Interviewer: The target is a tail terminator from unclassified Caudoviricetes: MPSISQTQEEILELLRDEFAQPIVEQGVPDISTVKRNGVGDIDPYIAVQFGDLQQGRATSMVGPRGDDYILPIYVQCIAPEVGIARQLQNKILDVMLGAGFPWSGNVRKRPGGGMYTMTNSNSATEAYTFPASFGLTVQFE

The starting nanobody, numbered sequentially, is: QVQLVESGGGLVQPGRSLRLSCAASGYNFKMYYVAWYRQAPGKQRELVASIFLKTNKNYADSVKGRFTISRDNGKNTVYLQMNSLKPEDTAVYYCNVNNSDYWGQGTQVTVSS

Here is the predicted structure of the unmutated complex.
């Protein structure tokens, strides 16, 4: 019987298997919190955050599977060049959409996203990010 | 659109072996979680074996030690090696990918003397 933490680890395992870039579980970074290498540059990486479980909208009062929950999944690339960020975002979509895990439904895209920039004190852009929001139907019995 | 093709079924005597194949294709299709199910006449479809990514495998108690699920690296194919077949293994075998709603026609396995 899976737990929510097992499903979260399976999602992270999938991303680590598919991406050469580091997969970091963190909240949405900004210019002050973005990961930097030993010389202060930003290398491309993937940030992942899980939200609190939400009650499923299609939940039946009496169902053969019990109540469904939705696990929110927030995935964003961070990269110093917009072209790299766009390539990573495309791959995030390719990997996440339709993915399935033991004891789950399929990952679906949720509204939101778009490109954002991280700008230093000299008004220079240091990184680009494409946040993406997903949902995964999970069951606990 | 995703297409699932099960193959490798047949009529065999008890104690013999078969290898089933599940091949999937489609735009942006990835075989992250693959499960073999079987359904005998008049019975519910039951899970037989599953594989998540490369090495996370699970088996029904009734097939442990006799069946092996595996994945062909670099190809979108998952196999079910069925050794020491018994008459109670007779069923239509289906593969399912990513717990999707898509099901193929399956492949018939019949174990009879």
């Amino acid at each position: 019987m899976p737990s929510i933490s097992q499903t979260q680890e399976e999602i992270l395992e999938l991303l680590r298997d598919e991406f050469a870039q580091p997969i970091v579980e963190q909240g949405v970074p900004d210019i002050s919190t973005v990961k930097r290498n030993g010389v202060g540059d930003i290398d491309p990486y993937i940030a992942v955050q899980f939200g609190d479980l939400q009650q499923g909208r299609a939940t039946s009062m009496v169902g053969p599977r019990g109540d469904d929950y939705i696990l929110p999944i927030y995935v964003q690339c961070i990269a110093p060049e917009v072209g790299i960020a766009r390539q990573l975002q495309n791959k995030i979509l390719d990997v996440m959409l339709g993915a399935g895990f033991p004891w789950s439904g399929n990952v679906r895209k949720r509204p939101g996203g778009g490109m954002y920039t991280m700008t230093n004190s000299n008004s220079a852009t240091e990184a680009y990010t494409f946040p993406a929001s997903f949902g995964l139907t999970v069951q606990f019995e | 659109q995703v297409q699932l093709v099960e193959s490798g079924g047949g009529l065999v005597q008890p104690g013999r072996s078969l290898r089933l194949s599940c091949a999937a294709s489609g735009y942006n299709f990835k075989m992250y979680y693959v499960a073999w199910y079987r359904q005998a006449p008049g019975k519910q479809r039951e899970l037989v074996a599953s594989i998540f990514l490369k090495t996370n495998k699970n088996y029904a108690d009734s097939v442990k030690g006799r069946f092996t699920i595996s994945r062909d690296n670099g190809k979108n194919t998952v196999y079910l090696q069925m050794n020491s077949l018994k008459p109670e293994d007779t069923a239509v075998y289906y593969c399912n990918v990513n717990n999707s709603d898509y099901w193929g026609q399956g492949t018939q396995v019949t174990v009879s003397s």

Designer: Every structure and binding outcome here is a computed prediction, not a measurement.

Interviewer: The first trial is Tyr33Val in the binder's CDR1, where the tyrosine rests against target Phe101 and Pro102. True or false: it would favor binding.

Designer: False; it is predicted to disfavor binding strongly. No reliable pose emerges, perhaps because valine is too short to cover those two rings.

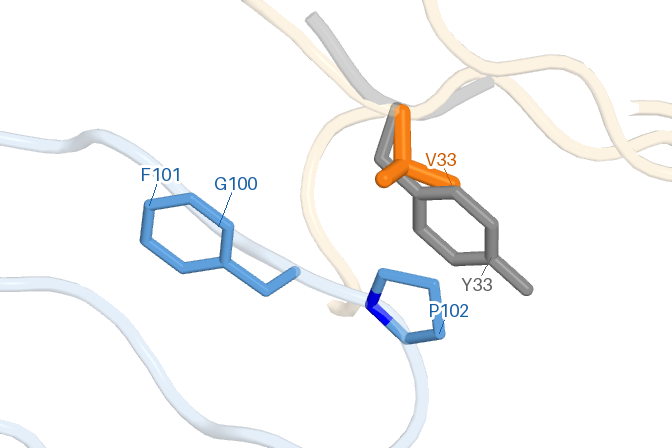
Tyr33Val is overlaid on the earlier pose, with the old side chain gray, the new one orange, and target Gly100, Phe101 and Pro102 blue. Only one of the repeated predictions is pictured each time, with dashes for its possible hydrogen bonds; the description keeps to bonds found in a majority of the models.

Interviewer: In CDR2, Phe52 touches target Glu10, Phe101 and Pro102. Estimate whether Phe52Met improves, impairs or maintains binding.

Designer: It likely impairs it severely, leaving the pose uncertain. Methionine is hydrophobic too, so the ring's shape may matter.

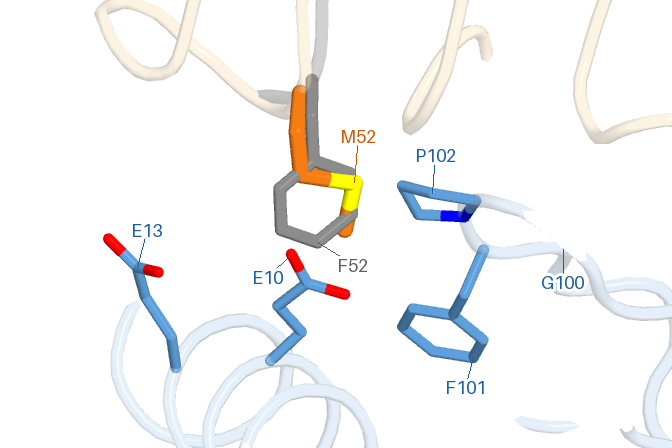
Phe52Met is shown with target Glu10, Phe101 and Pro102.

Interviewer: Next is Asn28Asp/Phe52Arg/Leu53Trp/Asn98Gln. Besides Phe52's contacts, binder Asn28 grazes target Asp94, Leu53 meets target Glu13 and Leu14, and Asn98 hydrogen-bonds to target Gly98 and Asn106. What happens to the interaction?

Designer: It is predicted to loosen greatly, with no dependable pose. Losing Phe52 could suffice, but the four effects cannot be separated.

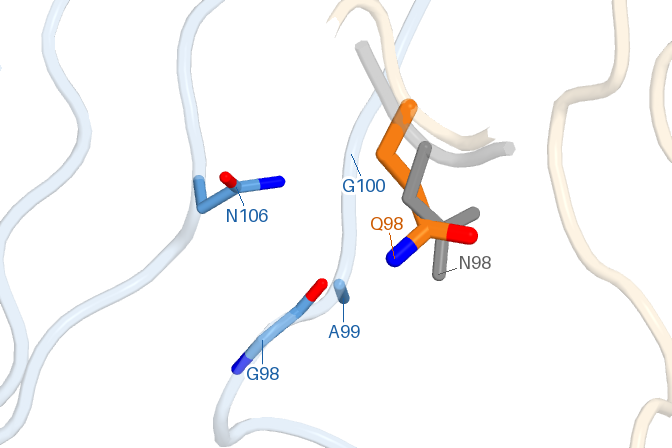
Asn98Gln is overlaid on the earlier pose near target Gly98, Ala99, Gly100 and Asn106.

Interviewer: Thr55 in CDR2 has no lasting target contact. Is Thr55Asp likely to harm binding?

Designer: No, it is likely beneficial, and this becomes the incumbent. The aspartate makes no stable contact either. Elsewhere, binder Asn28 gains a hydrogen bond to target Asp94, and binder Tyr33 and Asn98 gain interactions with target Gly100, though the contacts don't reveal why.

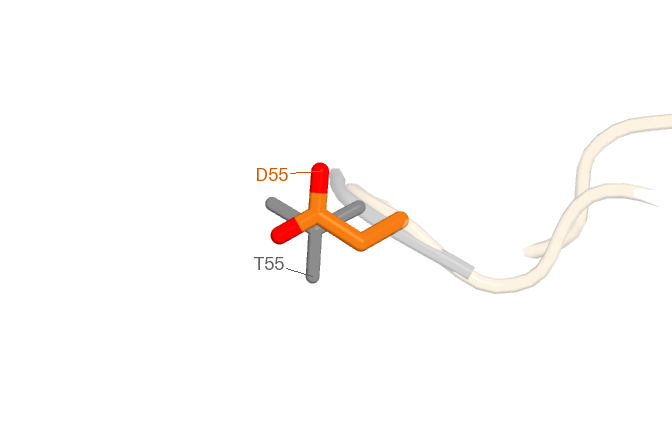
Thr55Asp is shown with no target residue close enough to draw.

Interviewer: Consider Phe29Tyr/Lys30Arg/Met31Ile/Asn58Tyr. Of these binder residues, only Lys30 holds a steady contact, a salt bridge to target Asp94. How would you describe the impact on binding?

Designer: Positive, most likely, and all four carry forward. Tyr29 lies against target Leu97 and Gly98, Arg30 bridges target Glu18 and Asp94, and Tyr58 joins framework Leu47 against target Trp103. Ile31 stays out of steady contact. Broader packing and arginine's reach to two acids may help, but no mutation earns individual credit.

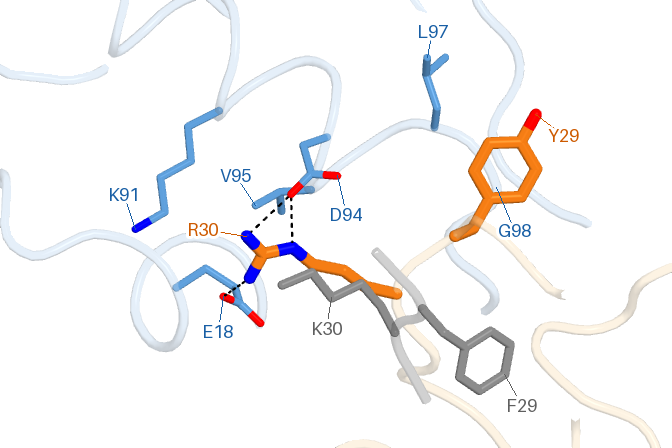
Lys30Arg and Phe29Tyr are shown with target Glu18, Asp94, Val95, Leu97 and Gly98.

Interviewer: Suppose Asn28Thr/Tyr29Gly/Asn56Lys/Tyr58His were present. The binder's tyrosines pack as just described, Asn28 now lacks a stable partner, and Asn56 brushes target Glu10. Would this be a poorer binder?

Designer: Yes, a far poorer one by prediction, with a shifted pose. Lys56 pairs with target Glu13, and His58 hydrogen-bonds to target Gln6 and Glu10. But Gly29 loses the packing, and binder Arg30 trades both salt bridges for one to target Asp17. Weakened CDR1 anchoring may outweigh the gains.

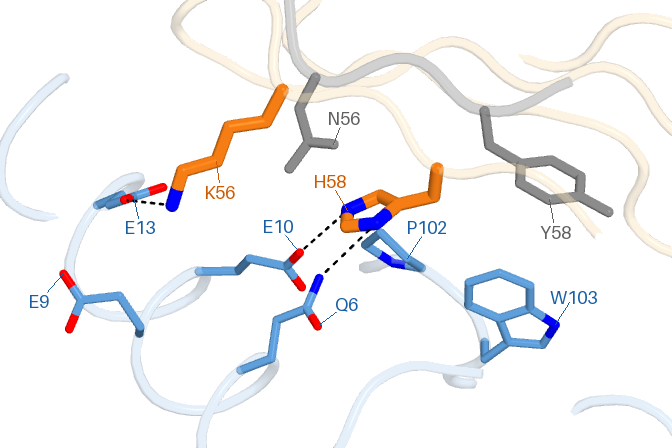
Tyr58His and Asn56Lys are shown with target Gln6, Glu10, Glu13, Pro102 and Trp103.

Interviewer: Binder Tyr32 touches target Leu14 and Ala99 and hydrogen-bonds to target Glu18 and the Val95 backbone. True or false: Tyr32Pro would favor binding relative to the incumbent.

Designer: False; it is predicted to disfavor binding. Proline still touches target Leu14 and Ala99, but both hydrogen bonds go, as does binder Arg30's bridge to target Asp94. It presumably lacks the necessary reach and hydroxyl.

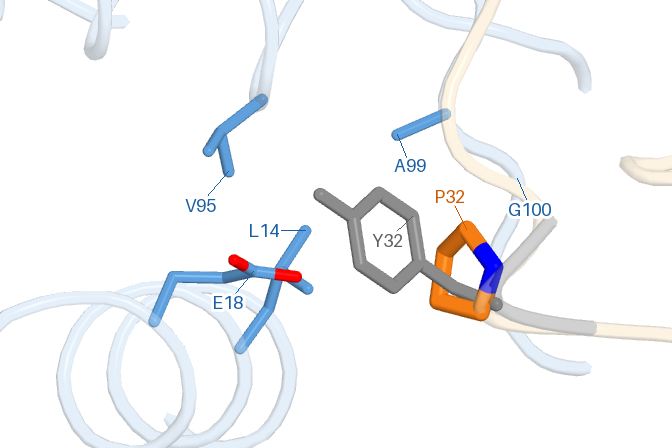
Tyr32Pro is shown with target Leu14, Glu18, Val95 and Ala99.

Interviewer: Tyr32Asn/Tyr33Arg/Asn56Ser/Asn99Asp replaces the tyrosines over target Leu14 and Phe101, the asparagine near target Glu10, and CDR3's Asn99, which hydrogen-bonds to the target backbone at Phe101 and Ser104. What is your estimate?

Designer: It likely impairs binding severely, and no trustworthy pose remains. Two rings disappear, and aspartate cannot donate hydrogen bonds as asparagine does; either could contribute.

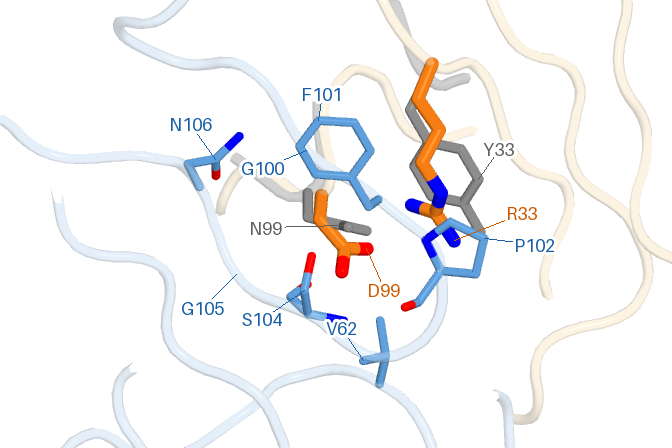
Asn99Asp and Tyr33Arg are shown with target Phe101, Pro102, Ser104 and Asn106.

Interviewer: Tyr33Thr/Phe52Ile/Tyr58His/Asn99Asp changes four binder residues lining the target's Gly100 to Asn106 stretch. Say what it does to the interaction.

Designer: It is expected to loosen it greatly, and the pose is unresolved. Stripping several large rings from around the target's Pro102 and Trp103 loop is a plausible cause.

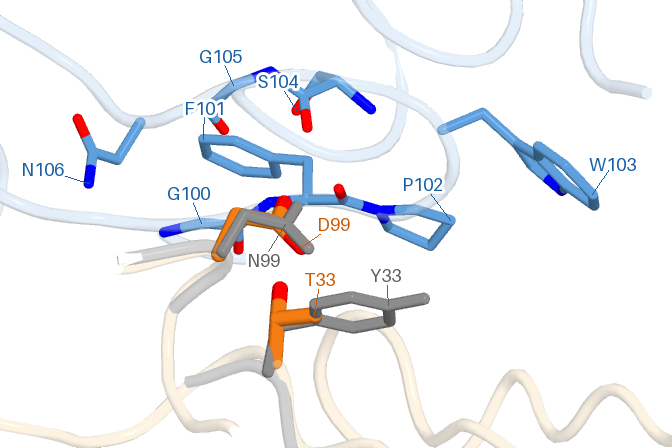
Asn99Asp and Tyr33Thr are overlaid on the earlier pose beside target Gly100 through Asn106.

Interviewer: Is Phe52Ile alone likely to be harmful, given that ring's place against target Glu10, Phe101 and Pro102?

Designer: Yes, likely very harmful, with no convincing pose. A branched aliphatic side chain apparently cannot replace the flat aromatic face.

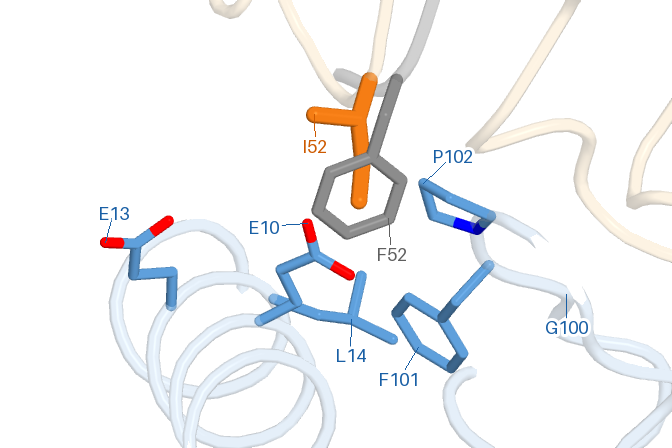
Phe52Ile is shown with target Glu10, Leu14, Phe101 and Pro102.

Interviewer: Phe52Met returns, now on the incumbent, where the ring has those same partners. How would you describe its impact?

Designer: Strongly negative, most likely, and again the binder cannot be placed reliably. The contacts acquired since the start don't seem to compensate.

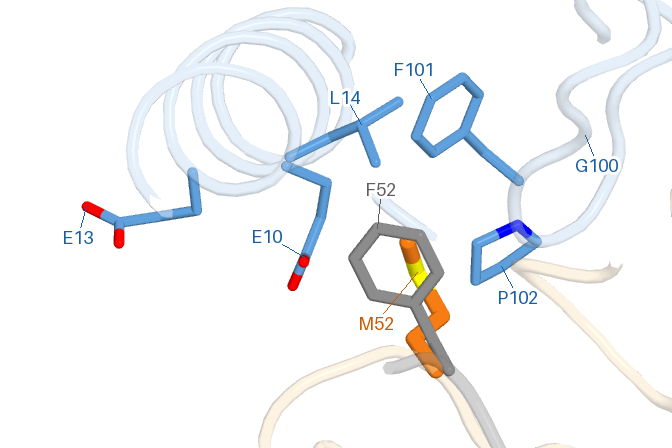
Phe52Met is shown with target Glu10, Leu14, Phe101 and Pro102.

Interviewer: Suppose only Asn56Lys were present, replacing the CDR2 residue that skims target Glu10. Would the binder be poorer?

Designer: No, it is predicted to be better, and becomes the incumbent. Lys56 forms salt bridges with target Glu10 and Glu13, and binder Lys54 gains one with Glu13. A long, positive side chain seems to suit this acidic helix, a benefit probably masked earlier by its companion mutations.

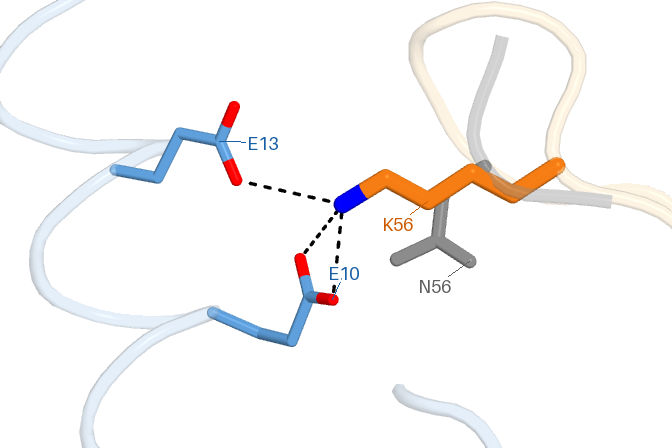
Asn56Lys is shown with target Glu10 and Glu13.

Interviewer: Binder Phe52 still sits against target Glu10, Phe101 and Pro102. True or false: Phe52Asp would favor binding.

Designer: False; predicted binding falls sharply, without a credible pose. Aspartate removes the ring and may also repel target Glu10.

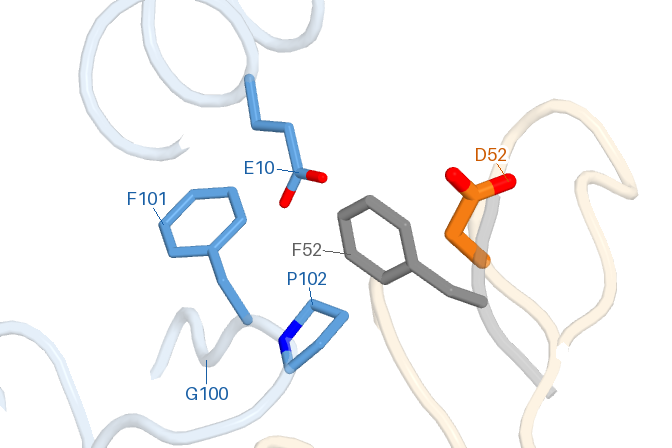
Phe52Asp is shown with target Glu10, Gly100, Phe101 and Pro102.

Interviewer: Take Tyr29Phe/Lys56Asn/Asn99Thr/Ser100Lys. In order, the old residues pack against target Leu97 and Gly98, bridge its Glu10 and Glu13, hydrogen-bond to its backbone, and graze its Asn106. Does binding improve, suffer or hold?

Designer: It likely suffers badly, with no settled pose. Losing lysine's salt bridges and asparagine's amide could both matter, though this trial isolates neither.

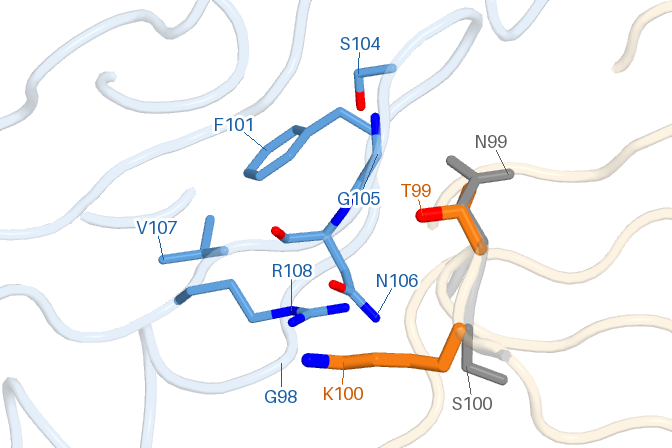
Asn99Thr and Ser100Lys are overlaid on the earlier pose near target Phe101, Ser104, Asn106 and Arg108.

Interviewer: Binder Arg30 bridges target Glu18 and Asp94 and leans on Val95. What does Arg30Val do to the interaction?

Designer: It is predicted to loosen it greatly. Valine only just reaches target Asp94, suggesting that this position needs length and positive charge.

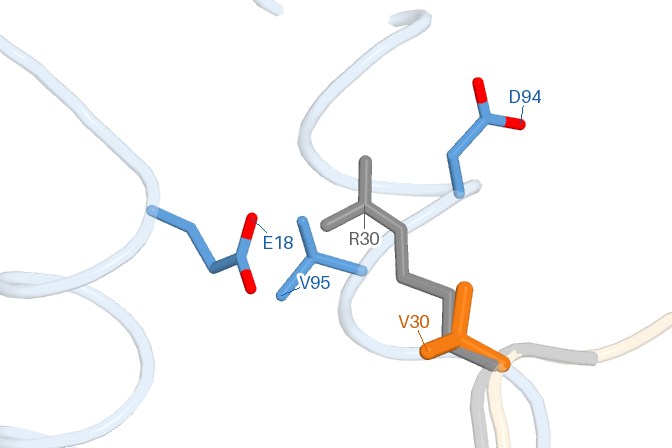
Arg30Val is shown with target Glu18, Asp94 and Val95.

Interviewer: Binder Tyr32 and Leu53 touch target Leu14, Phe52 covers target Phe101 and Pro102, and Lys54 pairs with target Glu13 and Asp17. Is Tyr32His/Phe52Val/Leu53Asp/Lys54Gly likely to be harmful?

Designer: Yes, likely very harmful, and no clear pose results. Packing is probably lost while CDR2 turns more negative beside an acidic helix.

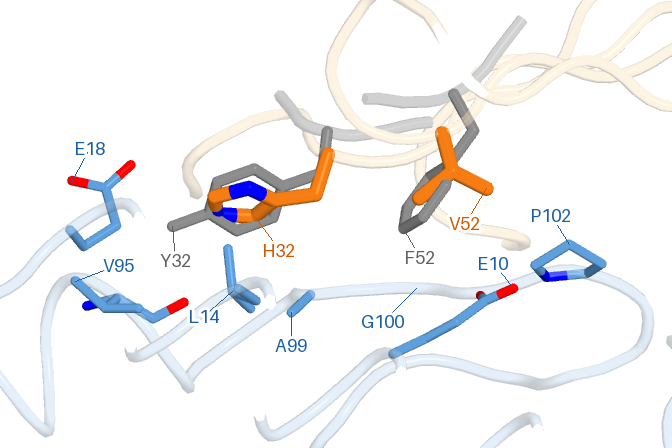
Tyr32His and Phe52Val are shown with target Glu10, Leu14, Val95, Ala99 and Pro102.

Interviewer: Arg30Glu/Tyr32Thr/Tyr33Asp/Ser100Arg replaces the arginine bridging target Glu18 and Asp94, the tyrosines over target Leu14 and Phe101, and the serine near target Asn106. What is the impact on binding?

Designer: Strongly negative, most likely, in a different pose. Glu30 has no stable partner, Asp33 pairs with target Lys91, which Thr32 grazes, and Arg100 brushes target Gln21 and Ile84. Charge reversal and lost rings may together undo the original fit.

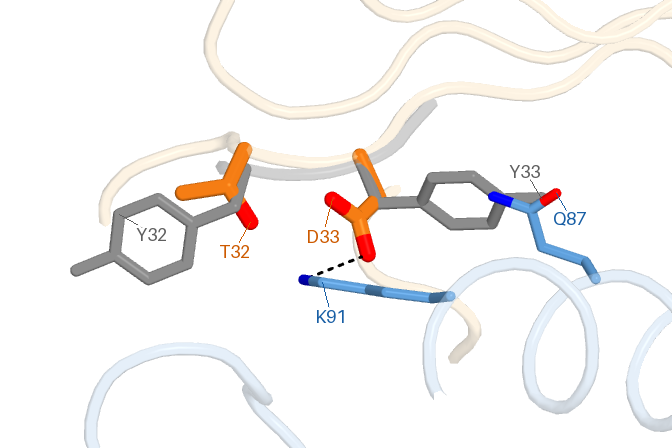
Tyr33Asp and Tyr32Thr are shown near target Gln87 and Lys91, with the old binder overlaid on the new pose.

Interviewer: Which design comes out best overall?

Designer: The one carrying Phe29Tyr/Lys30Arg/Met31Ile/Thr55Asp/Asn56Lys/Asn58Tyr, which has a confidently modelled interface and is predicted to bind far better than the start: QVQLVESGGGLVQPGRSLRLSCAASGYNYRIYYVAWYRQAPGKQRELVASIFLKDKKYYADSVKGRFTISRDNGKNTVYLQMNSLKPEDTAVYYCNVNNSDYWGQGTQVTVSS

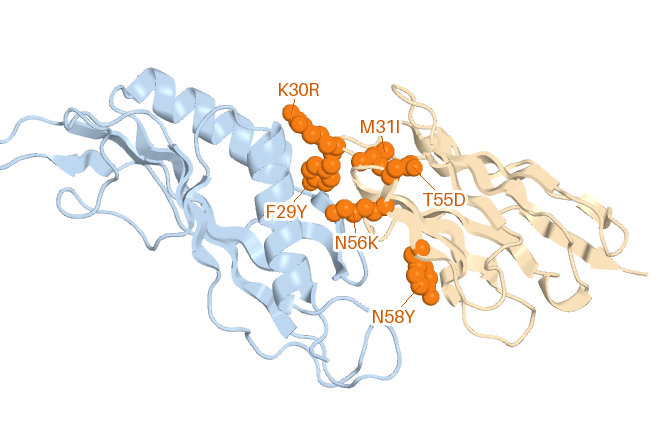
The final complex shows the target in pale blue, the binder in pale orange, and side chains that differ from the start as orange spheres.

Interviewer: What does this target want from a binder?

Designer: The predictions favor aromatic rings at binder positions 33 and 52, over target Phe101 and Pro102, and tyrosine at 32, reaching target Leu14 and Val95. They also favor long, positive side chains facing the acidic helices: Arg30 for target Glu18 and Asp94, and Lys56 for target Glu10 and Glu13. Binder Asp55 helps for unclear reasons.

Binder Tyr29 and Tyr58 extend the packing, Lys54 adds salt bridges, and Asn98 and Asn99 hydrogen-bond to the target backbone, though none is tested alone. The predictions argue against shortening Arg30 or trading the central rings for nonaromatic residues, even hydrophobic ones.